Designing a minibinder against a DUF4286 family protein

The binder covers a surface on a DUF4286 family protein from an Alphaproteobacteria bacterium, where a loop rich in aromatic residues is flanked by helical segments carrying both charged and nonpolar side chains.

Target sequence: MIGSEWLLVVTVDVDADVEADWNTWYDTVHAPDALACPGVRNCVRLVDERPARVRGMDSRPGDNGRAYITIYEIDGPHVLETKEFQAMRGWAHFADKVRSTTRCYRTTRKEFARR

Starting binder, 82 residues: NEEELEKEMAKEVFKLLYKYKRKIRREYEKAKDGDKHSVVFNILHEFNGEYEKIKRYYRKKGYYAKYSAEEIVKLLMKLAKE

Folding the sequences together gives this model.
């Protein structure tokens, strides 16, 4: 799955009342728009299927919603500076209903696998 | 050319902003206080769908919008409050 040196990782807590609309928008608009940007190779979306105990692990604001992760494999951090990416970024009308972080990661070039 | 596409898109976006600022003002006034937030959110959801169609149309012609959907939604809310 992850073969790129560079990943863009987005974490999102979304309010429950908009979660369905937000997922539909993400899947049908946001992710396709990201994939159309130069230097974005692919995208996978993850959802928290089994939430951890929130009080023992200090949950983020919006605990009554769901936690999601999007991982983009990208060519490098310059992708974030393109006009195409700048035009698609952000949460549209969901901005006040989500809490998110975005970080750009580079592999340490240390891969661990059997054999 | 890019300059002509920019002007065309700006005209379409201004028409959309005008239509939806009026819709927000009208429906906000009509809604009960407990419903006002959800009514505005639903109108913004509809607006964003139309804006994304415009963005996609011009992107296929080679013109990428300068402003994200989030930025345009913020502009709409500013105009609706004036």
């Amino acid at each position: 799955m992850i073969g790129s040196e560079w990943l863009l990782v987005v974490t999102v807590d979304v309010d429950a009342d908009v979660e369905a609309d937000w997922n539909t928008w993400y899947d049908t608009v946001h992710a396709p728009d990201a994939l159309a940007c130069p230097g974005v190779r692919n995208c996978v979306r993850l959802v928290d299927e089994r939430p951890a105990r929130v009080r023992g692990m200090d949950s983020r604001p919006g605990d009554n919603g769901r936690a999601y992760i999007t991982i983009y494999e990208i060519d490098g951090p310059h992708v974030l500076e393109t006009k195409e990416f700048q035009a698609m970024r952000g949460w549209a009308h969901f901005a006040d209903k989500v809490r998110s972080t975005t970080r750009c990661y580079r592999t340490t070039r240390k891969e661990f696998a059997r054999r | 050319n890019e300059e002509e596409l920019e002007k065309e898109m700006a005209k379409e976006v201004f028409k959309l902003l005008y239509k939806y600022k009026r819709k927000i003002r009208r429906e906000y006034e009509k809604a009960k206080d407990g419903d006002k937030h959800s009514v505005v959110f639903n109108i913004l959801h509809e607006f964003n769908g139309e804006y994304e169609k415009i963005k996609r149309y011009y992107r296929k012609k080679g013109y990428y919008a300068k402003y994200s959907a989030e930025e345009i939604v913020k502009l709409l809310m500013k105009l609706a409050k004036e």

All structures and outcomes here come from computation, and none has been measured in an experiment. Each variant makes its substitutions in the current lead, the best binder design so far.

1. Binder Phe41 rests against target Val18, His93, Phe94 and Lys97, while Leu44 and Asn48, also in the binder's second helix, touch that same histidine. What does Phe41Leu/Leu44Trp/Asn48Gln do?

Result: The variant is predicted to bind far more weakly, and the starting design stays. No reliable bound arrangement emerges, so contacts cannot show which substitution is responsible.

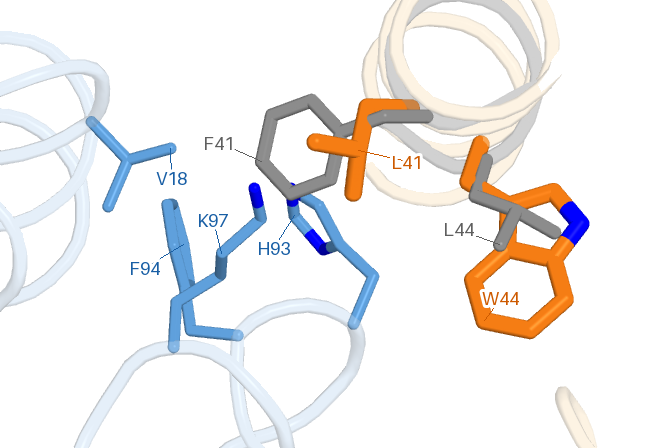
Phe41Leu and Leu44Trp overlaid on the earlier pose, with old side chains gray, new ones orange, and target Val18, His93, Phe94 and Lys97 blue. Dashes in these pictures mark polar contacts in a single prediction; the description keeps to bonds found in a majority of the models.

2. Ser68, in the loop before the binder's third helix, touches target Ala87. How does Ser68Asn fare?

Result: It is predicted to be advantageous and becomes the current lead. Asn68 still touches target Ala87 and now meets Arg89, hydrogen-bonding to its backbone, while binder Val73 gains contact with target Ala92. The longer amide probably reaches a partner that serine cannot.

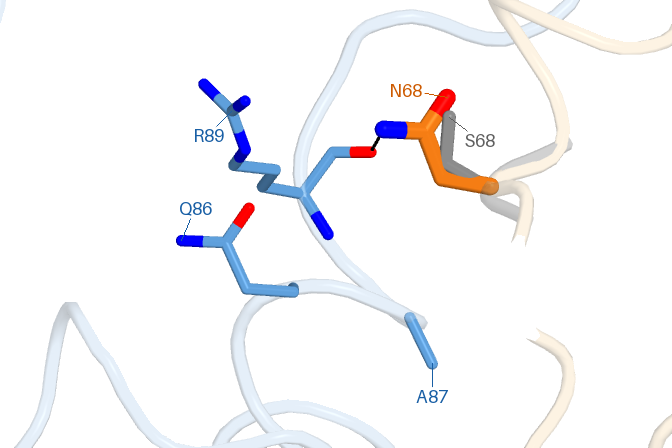
Ser68Asn beside target Gln86, Ala87 and Arg89.

3. Binder His45 hydrogen-bonds to target His93. In the binder's third helix, Val73 touches target Ala92 and His93, and Met77 has no lasting contact. What follows from His45Ala/Val73Ile/Met77Lys?

Result: Tighter binding is predicted, and all three substitutions are kept. Ala45 touches target His93 without the hydrogen bond, Ile73 keeps valine's partners, and Lys77 forms a salt bridge with target Asp96. A better fit around the target histidine may contribute, though the effects are not separated.

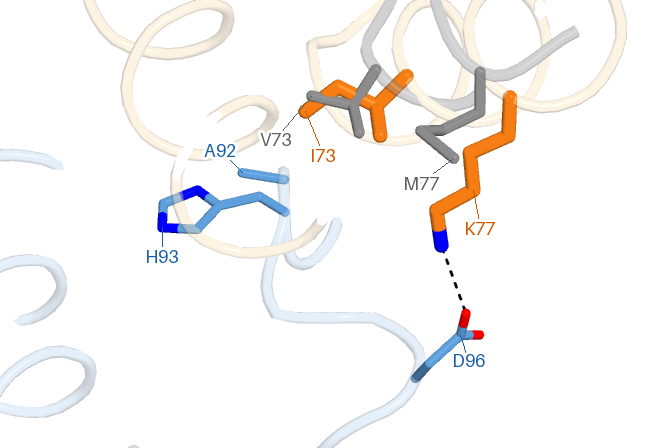
Val73Ile and Met77Lys with target Ala92, His93 and Asp96.

4. Binder Phe41 sits against target Val18, His93, Phe94 and Lys97. In the binder loop, Tyr64 meets target Lys83 and Glu84, and Ala65 grazes target Ala87. What about Phe41Met/Tyr64Ser/Ala65Ser?

Result: The combination is predicted to be very damaging and is dropped. Met41 only brushes target Val18 and His93, both serines make faint contact, and binder Arg59 loses its salt bridge to target Asp33. Removing two aromatic rings probably costs too much packing.

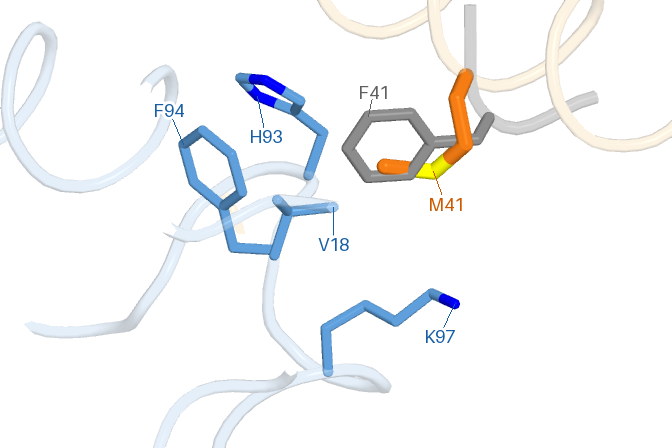
Phe41Met with target Val18, His93, Phe94 and Lys97.

5. Binder Asn68 and Glu70 hydrogen-bond to the target backbone at Arg89 and Trp91 respectively, and binder Phe41 covers the patch around target Phe94. How does Phe41Ile/Asn68Leu/Glu70Leu compare?

Result: Predicted binding is much weaker, so the current lead stands. The binder cannot be placed with confidence. Leucine side chains cannot make either hydrogen bond, which may compound the loss of the ring.

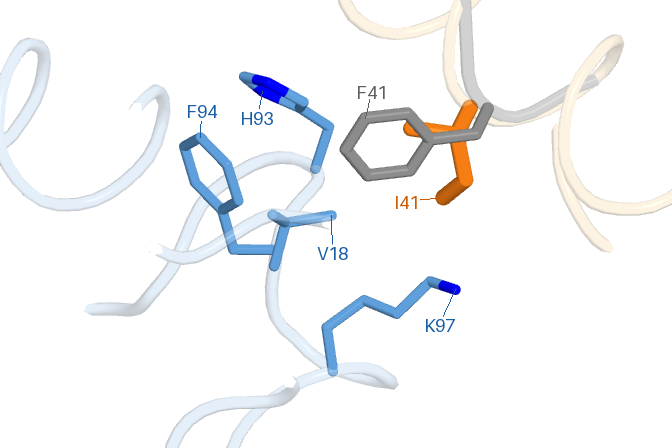
Phe41Ile overlaid on the earlier pose, with target Val18, His93, Phe94 and Lys97.

6. Binder Leu44 grazes target His93, Glu52 lies near the like charge of target Asp33, and Asn68 bonds to the backbone of target Arg89. What does Leu44Met/Glu52Gln/Asn68Ser change?

Result: This variant is predicted to bind far more weakly and is set aside. Met44 stays marginal and Gln52 touches target Val29, but Ser68 lacks the backbone bond. Undoing variant 2 plausibly explains part of the drop.

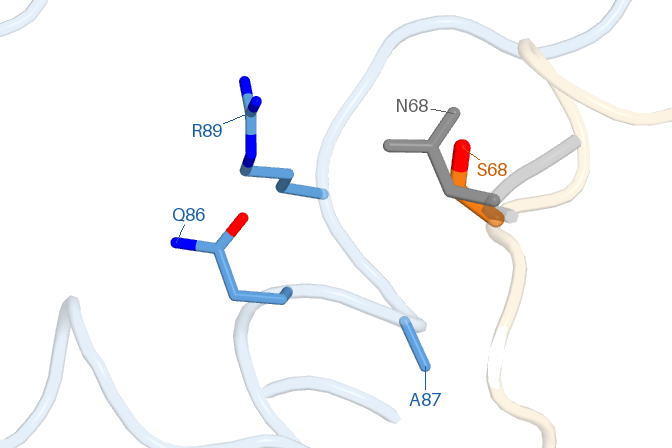
Asn68Ser near target Gln86, Ala87 and Arg89.

7. Along the binder's second helix, His37 has no stable partner, Glu52 sits near target Asp33, and Lys55 hydrogen-bonds to the backbone of target Ala87. What comes of His37Asp/Glu52Tyr/Lys55Ala?

Result: The set is predicted to be advantageous and is carried forward. Tyr52 lies against target Val29 and Asp33, hydrogen-bonding to the latter. Binder Asp37 and Ala55 make no lasting contact, and binder Arg56 loses a salt bridge to target Asp33. Trading charge repulsion for a ring with a hydrogen-bond donor is a plausible benefit, although it is not tested alone.

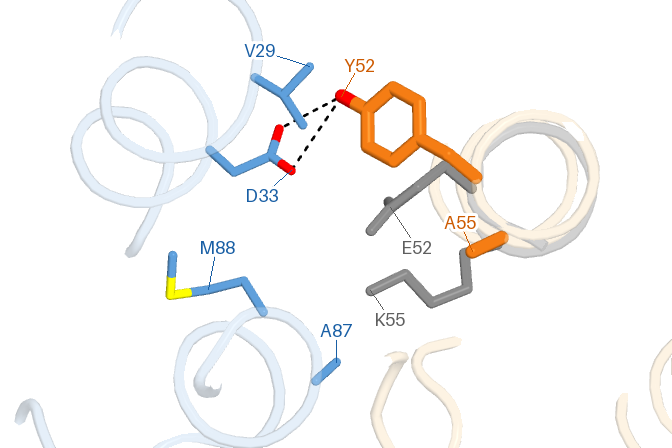
Glu52Tyr and Lys55Ala with target Val29, Asp33, Ala87 and Met88.

8. Binder Phe41 still contacts target Val18, His93, Phe94 and Lys97. What does Phe41Leu do by itself?

Result: It is predicted to be severely damaging, and phenylalanine stays. No dependable complex is modelled. Since leucine is also hydrophobic, this patch seems to need the size and flat face of the ring.

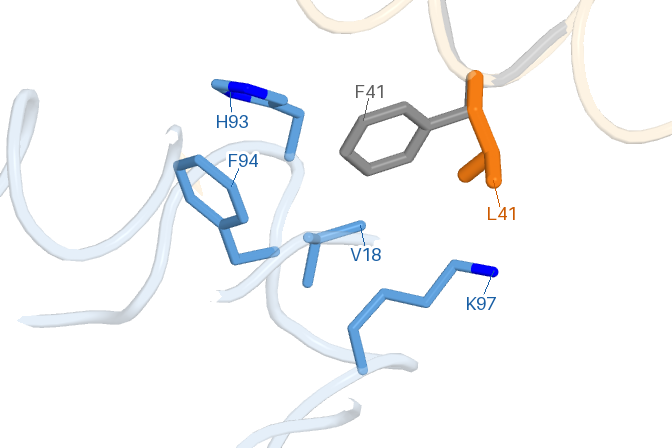
Phe41Leu overlaid on the earlier pose, with target Val18, His93, Phe94 and Lys97.

9. Binder Lys77 pairs with target Asp96. How does Lys77Ile fare?

Result: The substitution is predicted to be tolerated, with no clear gain, so lysine remains. Ile77 has no consistent target contact. The salt bridge apparently adds little, as is common for charge pairs exposed to water.

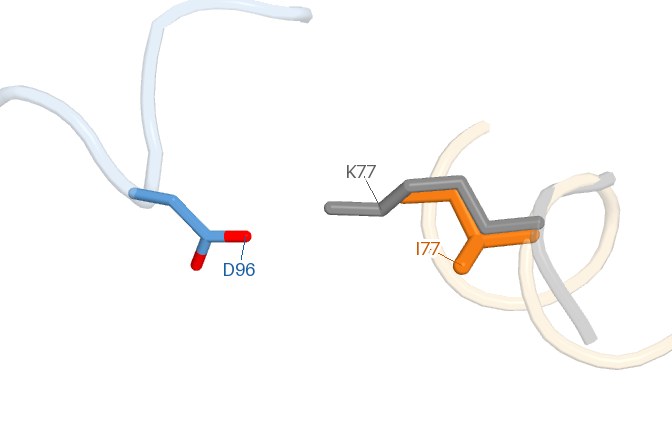
Lys77Ile with target Asp96.

10. Glu70, in the binder's third helix, touches target Gly90 and Ala95 and hydrogen-bonds to the backbone of target Trp91. What is the effect of Glu70Leu alone?

Result: Much weaker binding is predicted, and glutamate is retained. Leu70 touches only target Ala95. Binder Asn48 and Asn68 also lose their hydrogen bonds, and Ala69 its contact with target Ala92, suggesting that the glutamate helps seat the surrounding interface.

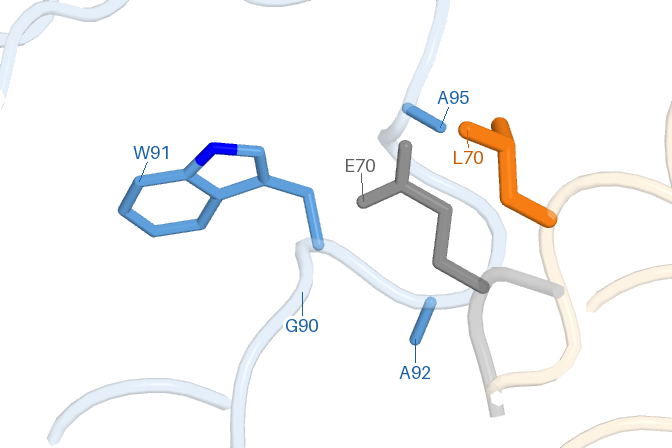
Glu70Leu with target Gly90, Trp91, Ala92 and Ala95.

11. Binder Phe41 and Ala45 both touch target His93, while Glu70 bonds to the target loop's backbone. What happens with Phe41Leu/Ala45Thr/Glu70Leu?

Result: The trio is predicted to be highly damaging and is discarded, with no trustworthy placement of the binder. Each leucine substitution is costly alone, so little can be inferred about Thr45.

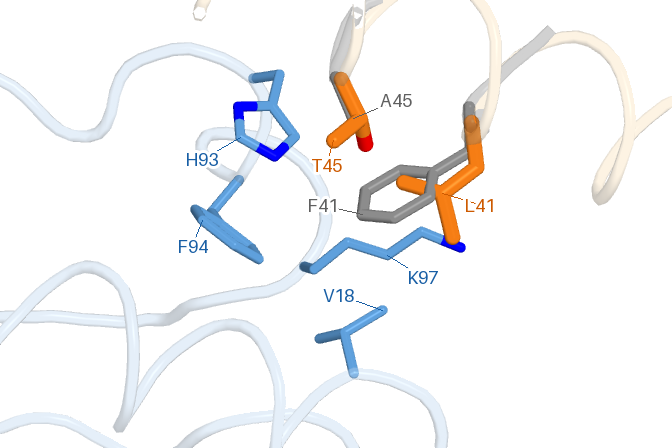
Phe41Leu and Ala45Thr overlaid on the earlier pose, with target Val18, His93, Phe94 and Lys97.

12. Binder Glu70 combines contact at target Gly90 and Ala95 with its bond to target Trp91. How does Glu70Met compare?

Result: It is predicted to bind more weakly and is not adopted. Met70 preserves both packing contacts but lacks the hydrogen bond. The penalty is smaller than with leucine, suggesting that both the unbranched shape and the carboxylate matter.

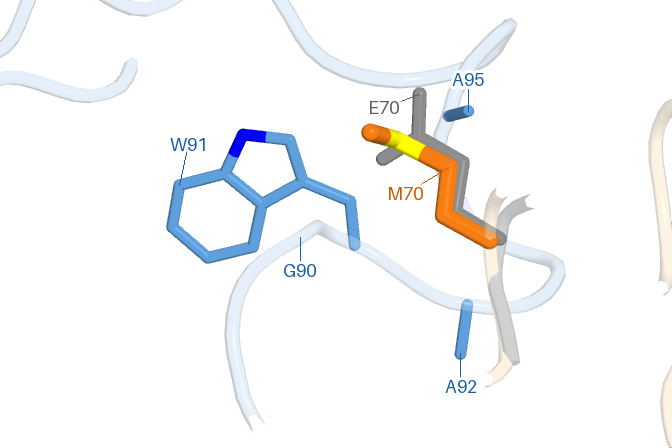
Glu70Met with target Gly90, Trp91, Ala92 and Ala95.

13. Arg59, in the binder's second helix, forms a salt bridge with target Asp33. What does Arg59His do?

Result: Predicted binding is about the same, and arginine stays. His59 makes no persistent contact, so this charge pair also appears dispensable.

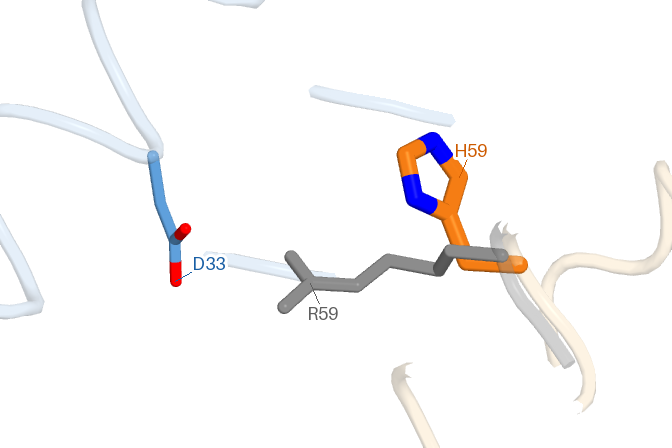
Arg59His with target Asp33.

14. Binder Lys77 offers a positive charge to target Asp96. What follows from Lys77Gln?

Result: Glutamine is predicted to be tolerated, leaving the current lead in place. It only skims target Asp96. Together with variant 9, this suggests that the gain in variant 3 owes more to binder positions 45 or 73.

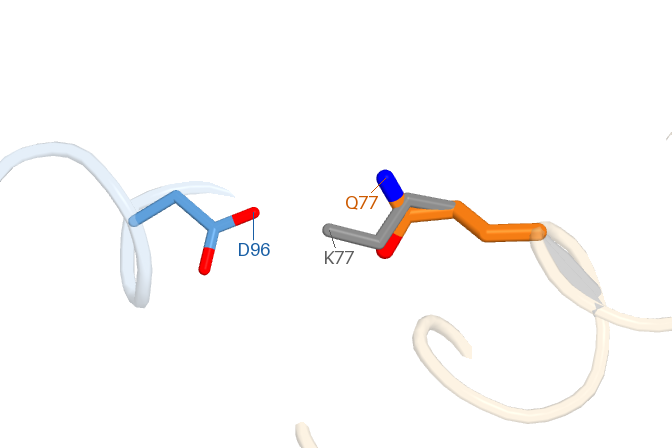
Lys77Gln with target Asp96.

15. Binder Phe41 covers the patch around target Phe94, Arg59 pairs with target Asp33, and Glu70 bonds to target Trp91. How does Phe41Gln/Arg59Tyr/Glu70Val fare?

Result: Binding is predicted to be far weaker, and none of the substitutions is kept. The bound arrangement is uncertain, but losing both the ring at 41 and the carboxylate at 70 is a likely cause.

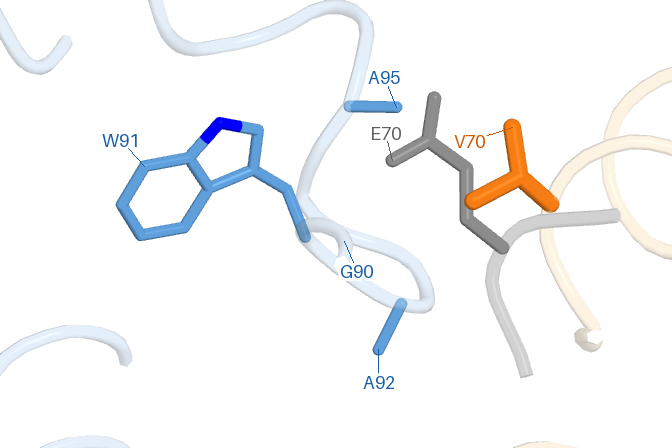
Glu70Val overlaid on the earlier pose, with target Gly90, Trp91, Ala92 and Ala95.

16. Tyr67, in the binder loop, lightly touches target Ala87. What does Tyr67Phe change?

Result: It is predicted to be neutral, so tyrosine stays. Phe67 makes the same glancing contact, and the hydroxyl appears to contribute little.

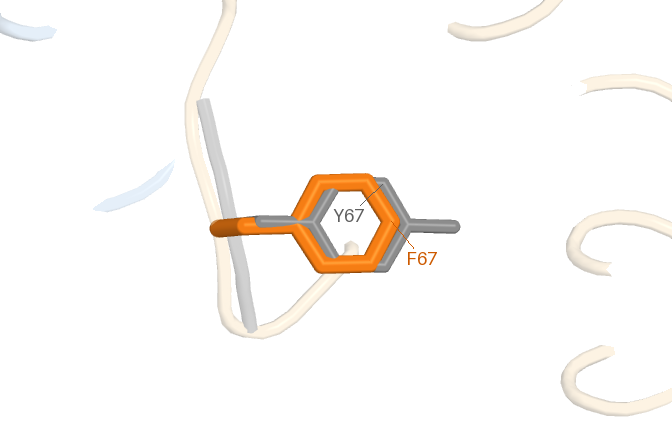
Tyr67Phe, with no target residue near enough to be drawn.

17. Binder Asp37 has no regular partner, Ala45 touches target His93, and Asn48 hydrogen-bonds to that histidine. What comes of Asp37Tyr/Ala45Asn/Asn48Gly?

Result: These substitutions are predicted to be strongly damaging and are dropped. Tyr37 reaches target Lys97, which binder Phe41 no longer touches. Asn45 still meets target His93, but Gly48 loses contact, and binder Tyr52 lets go of target Asp33 and bonds to target Trp25. The lost contacts and glycine's tendency to loosen helices may both contribute.

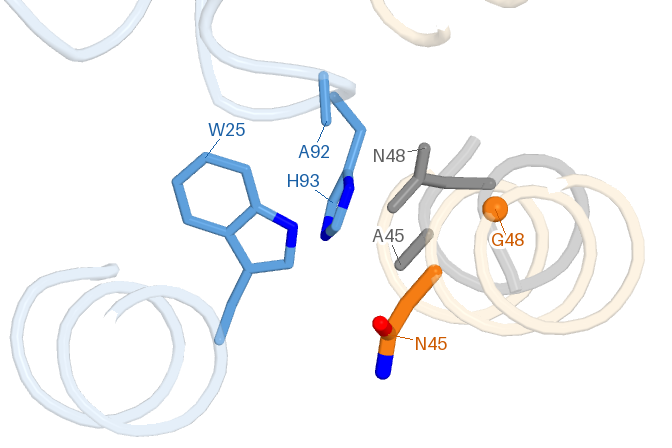
Asn48Gly and Ala45Asn with target Trp25, Ala92 and His93.

18. Binder Ala45 touches target His93, Tyr52 engages target Val29 and Asp33, and Asn68 bonds to the backbone of target Arg89. What does Ala45His/Tyr52Glu/Asn68Ser do?

Result: Restoring these starting residues is predicted to weaken binding greatly, and the current lead holds. His45 regains its hydrogen bond to target His93, but binder Asn48 loses its own. Glu52 again lies near target Asp33, and Ser68 lacks the backbone bond. Repulsion and lost bonds probably outweigh what is recovered.

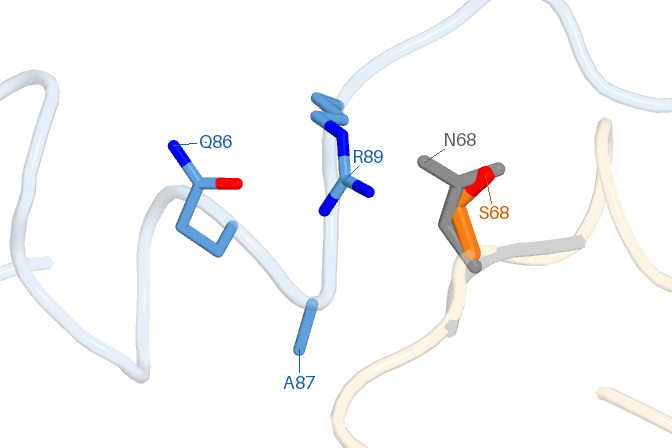
Asn68Ser with target Gln86, Ala87 and Arg89.

The best design overall is variant 7, which carries His37Asp/His45Ala/Glu52Tyr/Lys55Ala/Ser68Asn/Val73Ile/Met77Lys and is predicted to bind far more tightly than the start, with a confidently modelled interface.

Final sequence: NEEELEKEMAKEVFKLLYKYKRKIRREYEKAKDGDKDSVVFNILAEFNGEYYKIARYYRKKGYYAKYNAEEIIKLLKKLAKE

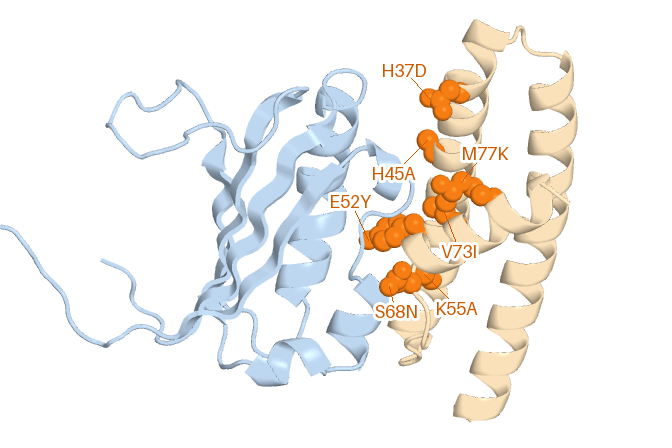
The final complex, with the target pale blue, the binder pale orange and side chains that differ from the start as orange spheres.

The predictions favor a binder that grips the target loop from Arg89 to Phe94. Single substitutions give the firmest support to phenylalanine at binder position 41, against target Val18, His93, Phe94 and Lys97, and to asparagine at 68 and glutamate at 70, which hydrogen-bond to the loop's backbone. Grouped substitutions suggest surrounding target His93 with a small Ala45, a hydrogen-bonding Asn48 and a nonpolar Ile73 from the binder, and placing Tyr52 against target Val29 and Asp33. Binder positions 59, 67 and 77 accept the replacements tried alone. The predictions argue against nonaromatic residues at 41, nonpolar residues at 70 and serine at 68, and less directly against glycine at 48, losing the ring at 64, or setting a negative charge beside target Asp33.